# Designing a nanobody against a Moraxella GPW/gp25 family protein

The target is a GPW/gp25 family protein from Moraxella, possibly a single domain of it.

Target sequence: MISRHDGQVMSHIDQIRQSITDILTTPVGSRVMRRDYGSLLPELIDRPIDDVLILQAYSAIYTALLRWENRVIIEAISIGQVKQGILEVRLYAHLAEFGVDGVLDVGVALS

The site combines a helical face, neighbouring strands and a loop, with both hydrophobic and charged side chains exposed. The binder is a 113-residue nanobody (VHH).

Starting design: QVQLVESGGGLVQPGRSLRLSCAASGYTVSLYETAWYRQAPGKQRELVASIFAIGPPLYADSVKGRFTISRDNGKNTVYLQMNSLKPEDTAVYYCNVDNSDYWGQGTQVTVSS

Folding the sequences together gives this model.
Amino acid sequence: MISRHDGQVMSHIDQIRQSITDILTTPVGSRVMRRDYGSLLPELIDRPIDDVLILQAYSAIYTALLRWENRVIIEAISIGQVKQGILEVRLYAHLAEFGVDGVLDVGVALS
Amino acid sequence: QVQLVESGGGLVQPGRSLRLSCAASGYTVSLYETAWYRQAPGKQRELVASIFAIGPPLYADSVKGRFTISRDNGKNTVYLQMNSLKPEDTAVYYCNVDNSDYWGQGTQVTVSS
Repeated sequence: MISRHDGQVMSHIDQIRQSITDILTTPVGSRVMRRDYGSLLPELIDRPIDDVLILQAYSAIYTALLRWENRVIIEAISIGQVKQGILEVRLYAHLAEFGVDGVLDVGVALS
Repeated sequence: QVQLVESGGGLVQPGRSLRLSCAASGYTVSLYETAWYRQAPGKQRELVASIFAIGPPLYADSVKGRFTISRDNGKNTVYLQMNSLKPEDTAVYYCNVDNSDYWGQGTQVTVSS
């Protein structure tokens, strides 16, 4: 698949990473044609970073990906340190269509 | 501030066991990935095992079935139980949180007859 921004042929794994990034950064209710698309993750903004926020982030990530990204089977989620309003998410996933396990890193702005 | 203190290394004969401890402060071990890495002389640091908030532990193929990662949330400590040790397990072992730049001095494990 060719990315519109740079015209390069993107790998299937890069397409999945872009899809995951779009899902996690799209507030639920923000798409006109698909109001339930996205995640609750953007709604966790402006709160102090504490254990409760991190627990809520895990729930938001898992439920959104389970619903909207069927090409991966999530085996584990790692959340990194939140820096400057960016939540680093590492996904350990099985990519069944391609027969491989993979690690996918996604940065999510929580502004 | 995040602090990680590794302990439990030593010199042991092949086939014996050791338990490594990673005492953590400044983060909650139940909510963040904690991992054990090892580095043998002249080699790159390699992942040995990870424990996650969500999901089963992950192990390098070379240690599956022999090593077990676990945690005690009350002590905020992560462990690596190393059974059936082999000479190729000889290395300095480090714990690390969420793939951060926080590295301690490590603990030496030497497996030699």

Numbering is sequential along each chain and follows no antibody scheme. All structures are computed, and every statement about binding is a prediction drawn from a modelled interface, not a measurement. Each mutant is made from, and compared with, the best design so far, called the working design.

## CDR1 and the helical face

Problem: Binder T28 hydrogen-bonds to target D51, and binder Y32 rests against target I54. What does T28K+Y32F do?

Solution: Predicted affinity is about the same, and the starting design stays. K28 forms a salt bridge with D51, while F32 still meets target I54. Each replacement may simply do a similar job, although opposing effects could also cancel.

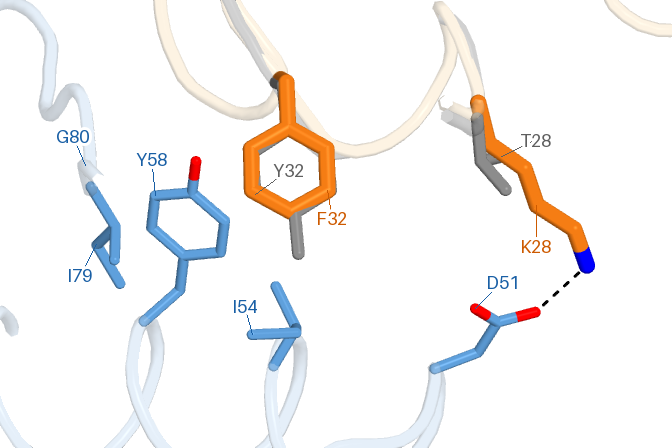
T28K+Y32F near target D51, I54 and Y58, with old side chains gray, new ones orange and target residues blue. In every panel, a dashed line is a polar contact in that particular model; the text counts only contacts that most of the models share.

## CDR2 and the strands

Problem: Binder L58 lies against target Y92. How does the aromatic replacement L58F fare?

Solution: It is expected to reduce affinity and is set aside. The mutant cannot be placed reliably on the target, so its contacts are unknown. A rigid ring may be too bulky here.

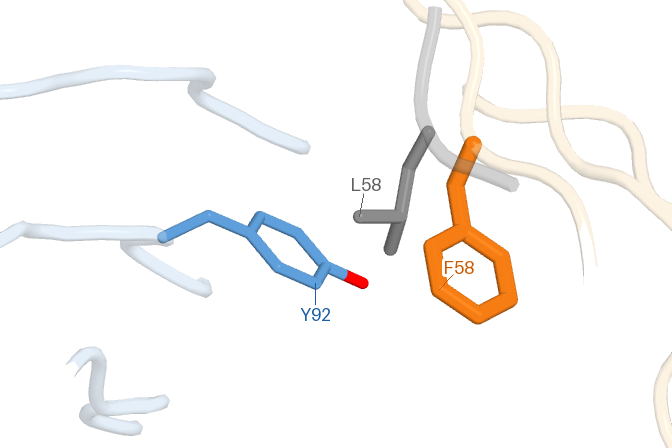
L58F beside target Y92.

Problem: Binder P56 just grazes target E75. What follows from P56M?

Solution: Predicted affinity is far lower, so proline stays. No dependable pose emerges to explain this. Flexible methionine may give up proline's restraint on the loop without fitting the target well enough to compensate.

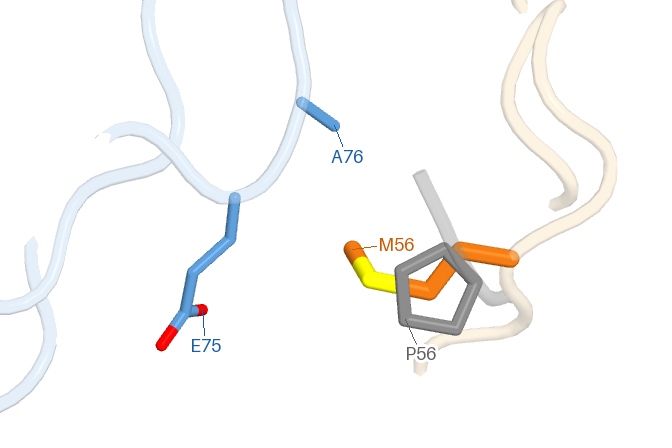
P56M near target E75 and A76.

Problem: L58A shortens the binder leucine that contacts target Y92. Does that matter?

Solution: Predicted affinity hardly moves, and L58 is retained. Alanine makes no lasting target contact. The leucine's contact therefore seems dispensable, and the position appears to tolerate a smaller side chain more readily than a larger one.

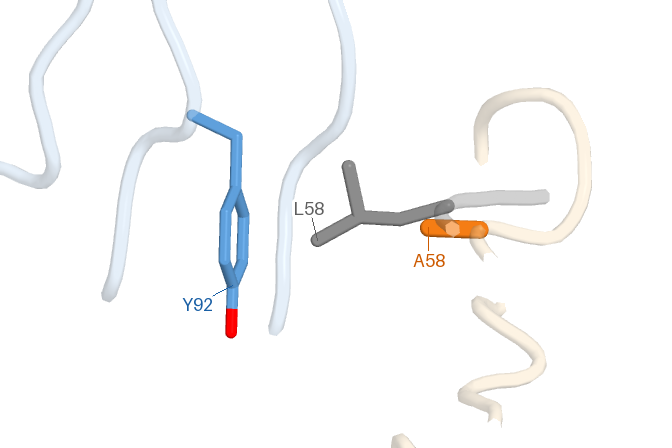
L58A beside target Y92.

Problem: Binder G55 lightly brushes target E75 and A76. What is the effect of G55W?

Solution: It is expected to hurt greatly and is dropped. Its binding pose is uncertain. Glycine fits tight spaces and allows unusual backbone angles, so tryptophan could crowd the strand or distort the loop.

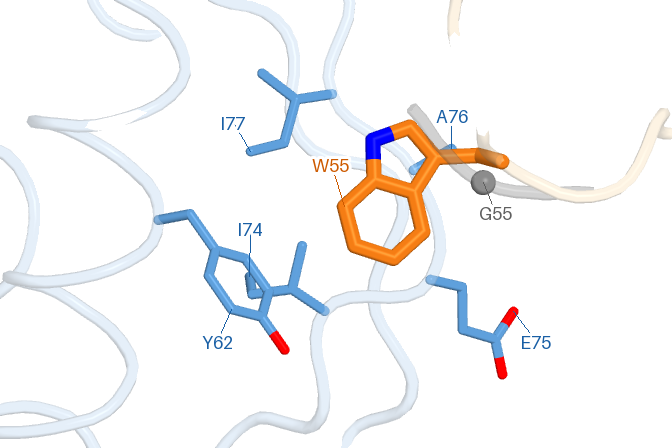
G55W laid onto the earlier design's pose, near target Y62, E75 and A76.

## CDR3 and the strands

Problem: Binder N99 hydrogen-bonds to target R90, while binder S100 has no stable partner. How does N99L+S100Y compare?

Solution: The pair is expected to enhance affinity and enters the working design. L99 nestles against target I79, G80, E88 and R90, and Y100 skims target Q81. Broader packing at position 99 is a plausible reason, but neither mutation is tested alone.

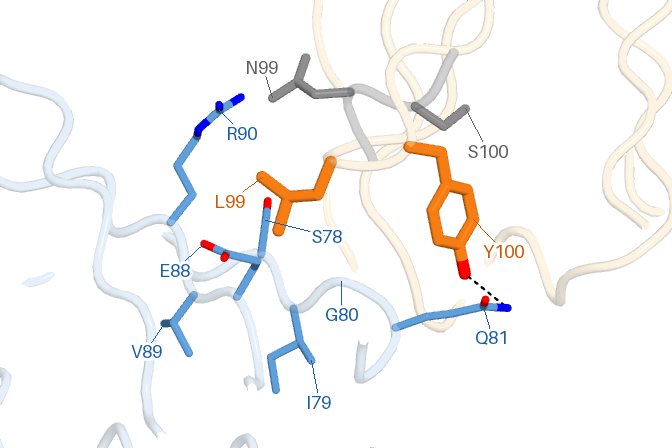
N99L+S100Y among target I79, G80, Q81, E88 and R90.

## CDR2 and CDR1 across the site

Problem: Binder I54 sits against target Y58. What happens with I54R?

Solution: Predicted affinity is lower, and isoleucine stays. The arginine lies against target Y62 instead, while binder Y100 gains contact with target G80. A compact hydrophobic side chain probably suits this aromatic neighbourhood better than a long, charged one.

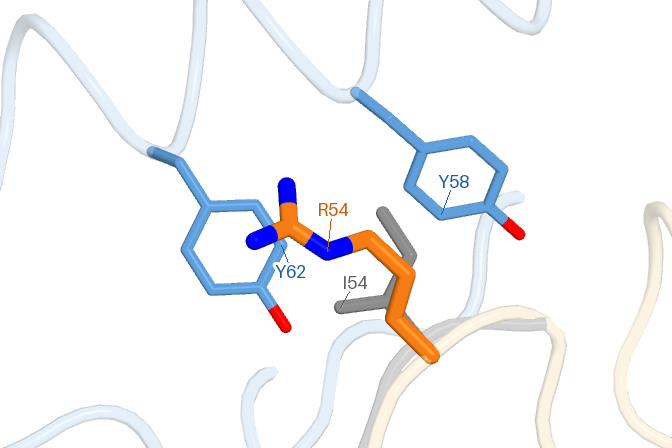
I54R with target Y58 and Y62.

Problem: Binder P56 makes only glancing contact with target E75. What does P56R bring?

Solution: It is expected to help and is carried forward. R56 forms salt bridges with target E75 and D101, lies against target A76 and Y92, and hydrogen-bonds to Y92. The pose shifts: binder Y32 gains a hydrogen bond to target D51, binder E33 a salt bridge with target R90, and binder F52 contact with target I77. E33 loses its hydrogen bond to Y92, and binder I54 leaves target Y58. The gain may reflect local fit and the new seating as much as charge.

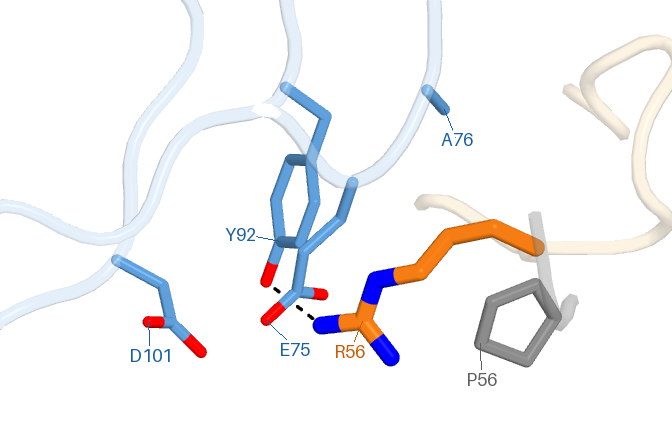
P56R among target E75, A76, Y92 and D101.

Problem: Binder T28 now only brushes target D51. How does T28L fare?

Solution: It is expected to reduce affinity, so T28 remains. Leucine also just grazes D51, but the pose moves. Binder I54 regains target Y58 and forms a backbone hydrogen bond with target I77, and binder D98 pairs with target R90. Meanwhile binder Y32 loses its bond to D51, and binder E33 loses its packing against target S78 and its bridge to R90. These distant losses may outweigh the gains.

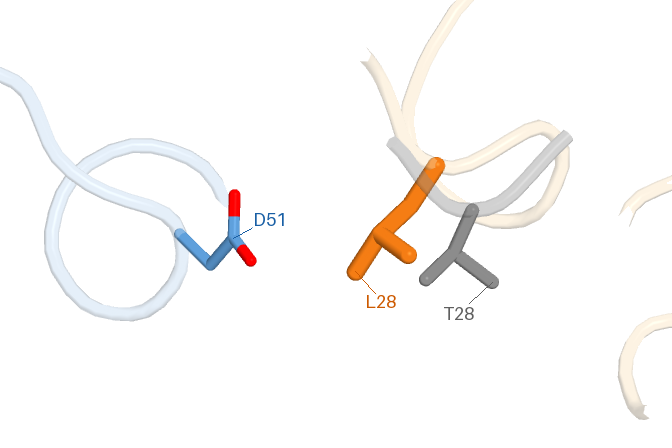
T28L beside target D51.

Problem: Binder R56 bridges to target E75 and D101, contacts target A76 and hydrogen-bonds to target Y92. What does R56K do?

Solution: Predicted affinity is lower, and arginine is kept. Lysine touches E75 without forming a salt bridge. Binder Y32 also loses its bond to target D51, and binder L99 its contact with target I49. Positive charge alone appears insufficient, and reaching Y92 may matter.

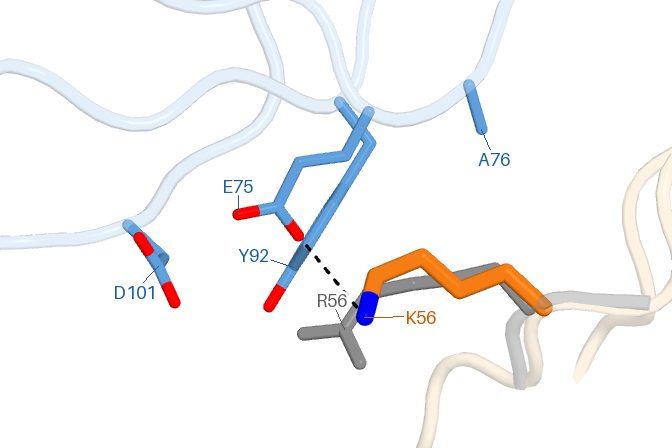
R56K near target E75, A76, Y92 and D101.

## CDR3 and neighbouring CDR1

Problem: Binder Y32 hydrogen-bonds to target D51 and leans on target I54, while binder D98 skims target G80 and Q81. What results from Y32N+D98G?

Solution: The pair is expected to hurt and is discarded. N32 only grazes target I54, Y58 and I79, and G98 has no persistent partner. Binder L99 gains contacts with target E88, V89 and R90, but binder F52, I54 and L58 lose target I77, A76 and V103, respectively. Removing the ring, loosening CDR3, or both could be responsible.

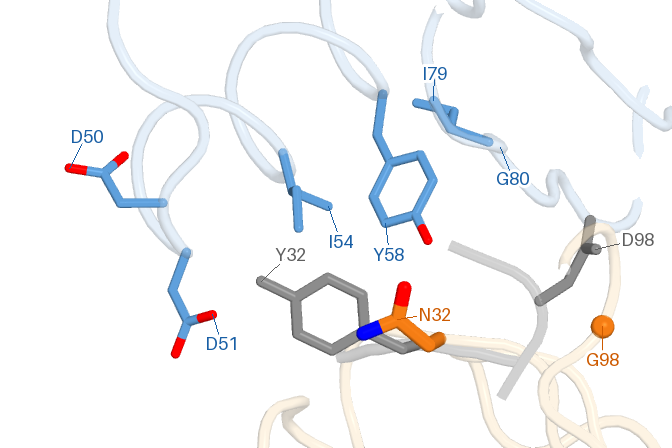
Y32N+D98G near target D51, I54, Y58, I79 and G80.

Problem: Binder Y100 has no consistent target contact in the working design. Does Y100R change the prediction?

Solution: Predicted affinity is essentially unchanged, and tyrosine stays. Arginine makes only faint contact with target I49 and Q81, suggesting a peripheral position where side-chain identity matters little.

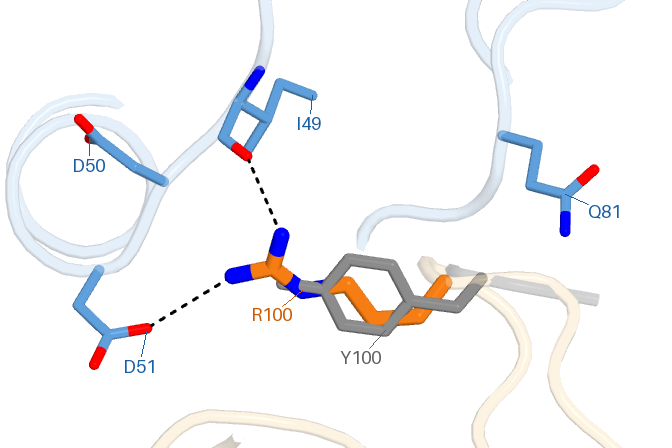
Y100R near target I49, D50, D51 and Q81.

Problem: Binder D98 lightly touches target G80 and Q81. What comes of D98N, which keeps the size but removes the charge?

Solution: Predicted affinity is higher, and N98 joins the working design. It hydrogen-bonds to target S78, while binder Y32 gains a bond to the backbone of target D51. A neutral amide can donate hydrogen bonds and is easier to bury than a carboxylate, which may explain the benefit.

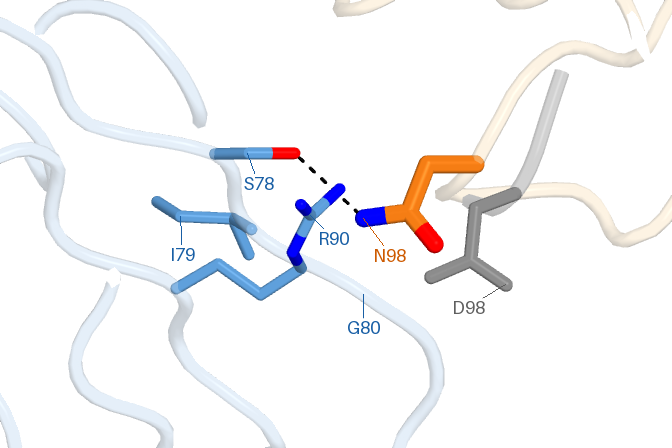
D98N beside target S78, I79, G80 and R90.

## CDR2 between helix and strands

Problem: Binder A53 rests against target Y58. How does the longer side chain of A53M fare?

Solution: It is expected to reduce affinity, so alanine stays. Methionine reaches target L55 as well as Y58, and the pose shifts. Binder Y32 loses its bonds to target D51, binder E33 trades its bridge to target R90 for a hydrogen bond to target Y92, and binder I54 regains Y58. The extra bulk probably pushes the nanobody out of its preferred seating.

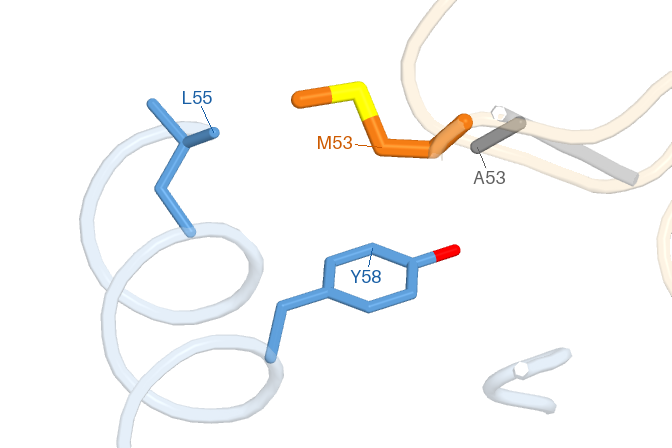
A53M with target L55 and Y58.

Problem: Binder R56 pairs with target E75, contacts target A76 and hydrogen-bonds to target Y92. What is the effect of R56E?

Solution: Predicted affinity is far lower, and R56 remains. Glutamate scarcely touches E75, and the binder moves. Binder Y32 loses its bonds to target D51, and binder E33 switches from target R90 to Y92, although binder I54 gains target Y58 and a backbone bond to target I77. Repulsion from E75 likely compounds the loss of local packing.

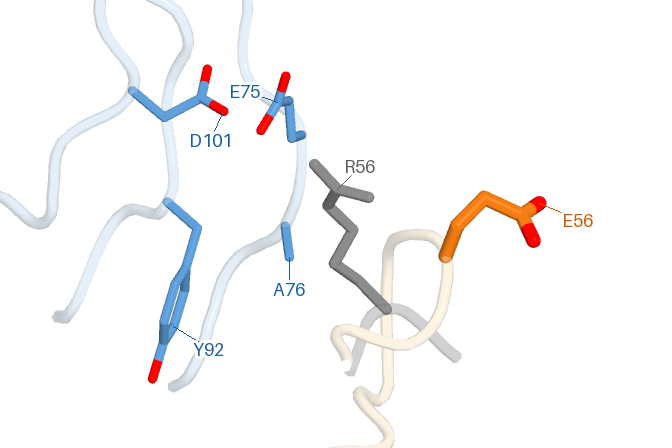
R56E near target E75, A76, Y92 and D101.

## The three CDRs around the site

Problem: Binder L99 now contacts target I49. What happens with the smaller, polar side chain of L99T?

Solution: It is expected to enhance affinity and is adopted. T99 keeps the I49 contact and hydrogen-bonds to the backbone of target I79 through both its own backbone and its side chain. Binder Y32 gains a bond to the backbone of target D50, and binder R56 settles against target E75. Threonine favors extended conformations and carries a hydroxyl, so it plausibly suits pairing with this strand.

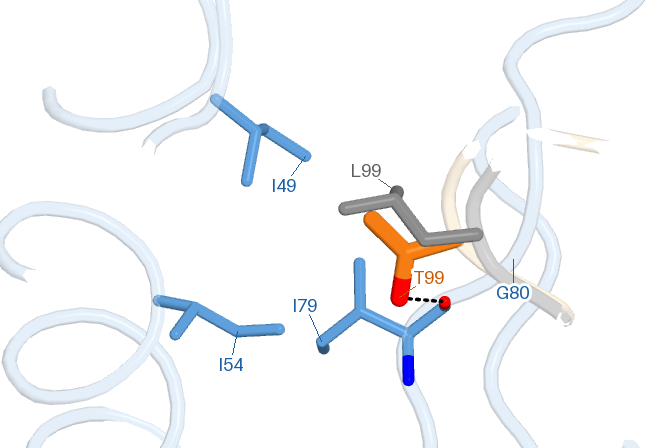
L99T among target I49, I54, I79 and G80.

Problem: Binder L31 lies against target D51 and L55, and its backbone hydrogen-bonds to target Y58. What does L31F do?

Solution: Predicted affinity is about level, and leucine is retained. F31 preserves those contacts. The backbone of binder T28 gains a bond to D51, while binder L58 loses target V103. Either hydrophobic side chain seems adequate for this patch of helix.

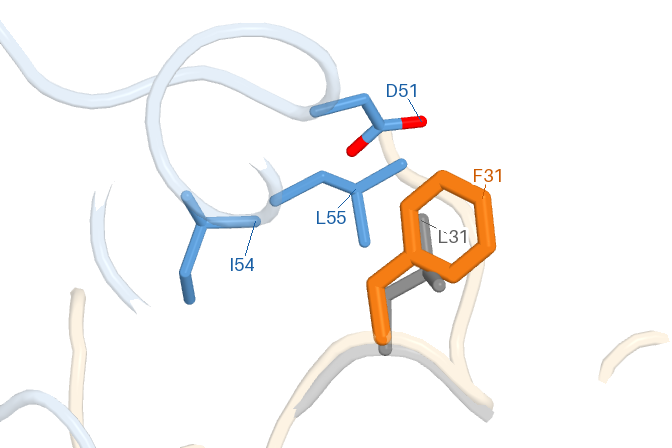
L31F near target D51, I54 and L55.

Problem: Binder R56 lies against target E75 and Y92 and forms a salt bridge with E75. How does R56I compare?

Solution: It is expected to leave affinity about the same, so R56 stays. Isoleucine contacts both E75 and Y92 without the bridge, and binder L58 loses target V103. In this background, fitting against that pair may matter more than charge. Hydrophobicity alone seems insufficient given methionine's result, although that came in an earlier design.

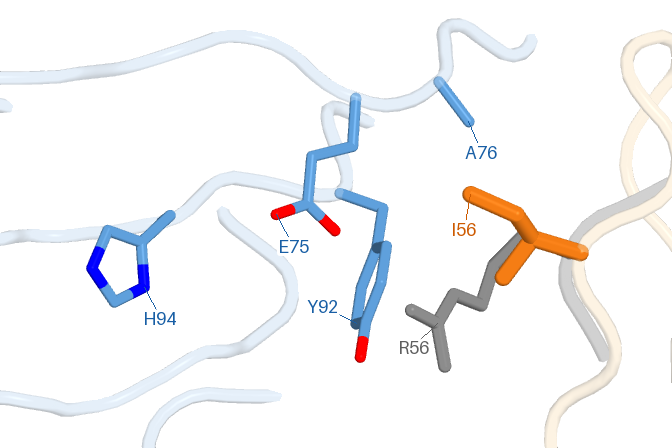
R56I among target E75, A76, Y92 and H94.

## The whole interface

The best design overall carries P56R+D98N+N99T+S100Y. Its predicted affinity is far higher than that of the starting design, and its interface is modelled with confidence.

Final design: QVQLVESGGGLVQPGRSLRLSCAASGYTVSLYETAWYRQAPGKQRELVASIFAIGRPLYADSVKGRFTISRDNGKNTVYLQMNSLKPEDTAVYYCNVNTYDYWGQGTQVTVSS

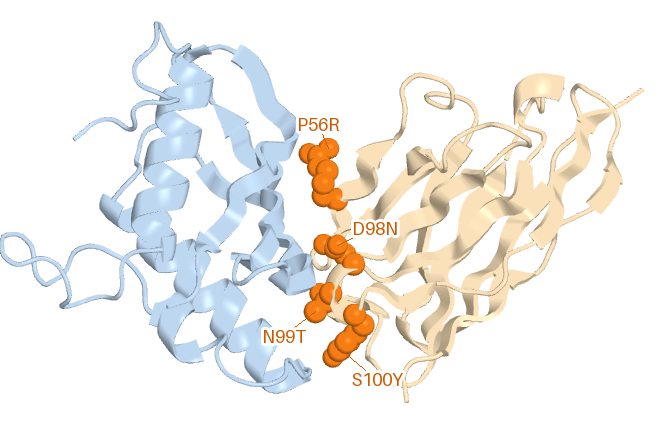
The final complex, with the target pale blue, the binder pale orange and side chains that differ from the start as orange spheres.

## What this target wants from a binder

On the helical face, the predictions favor leucine or phenylalanine at binder position 31 against target D51 and L55, and a small residue at 53 beside target Y58. Binder Y32 covers target I54 and hydrogen-bonds to target D50 and D51. Several unfavorable mutants lose its bond to D51, though position 32 is never changed alone.

Along the strands, binder E33 pairs with target R90 and binder F52 spans target A76 to S78 and Y92, but neither is tested by mutation. The models favor arginine at binder position 56, with isoleucine comparable in the final background; both reach target E75 and Y92. In CDR3 they favor neutral hydrogen-bonding residues: asparagine at 98 for target S78, and threonine at 99 for the backbone of target I79. Binder position 100 accepts tyrosine or arginine, and 58 accepts leucine or alanine.

The predictions argue against added bulk at binder positions 53, 55 and 58, arginine at 54, leucine at 28, and the pair Y32N+D98G. At 56 they disfavor lysine and strongly disfavor methionine and glutamate. Overall, they favor side chains that fit locally while preserving the contacts of the other loops.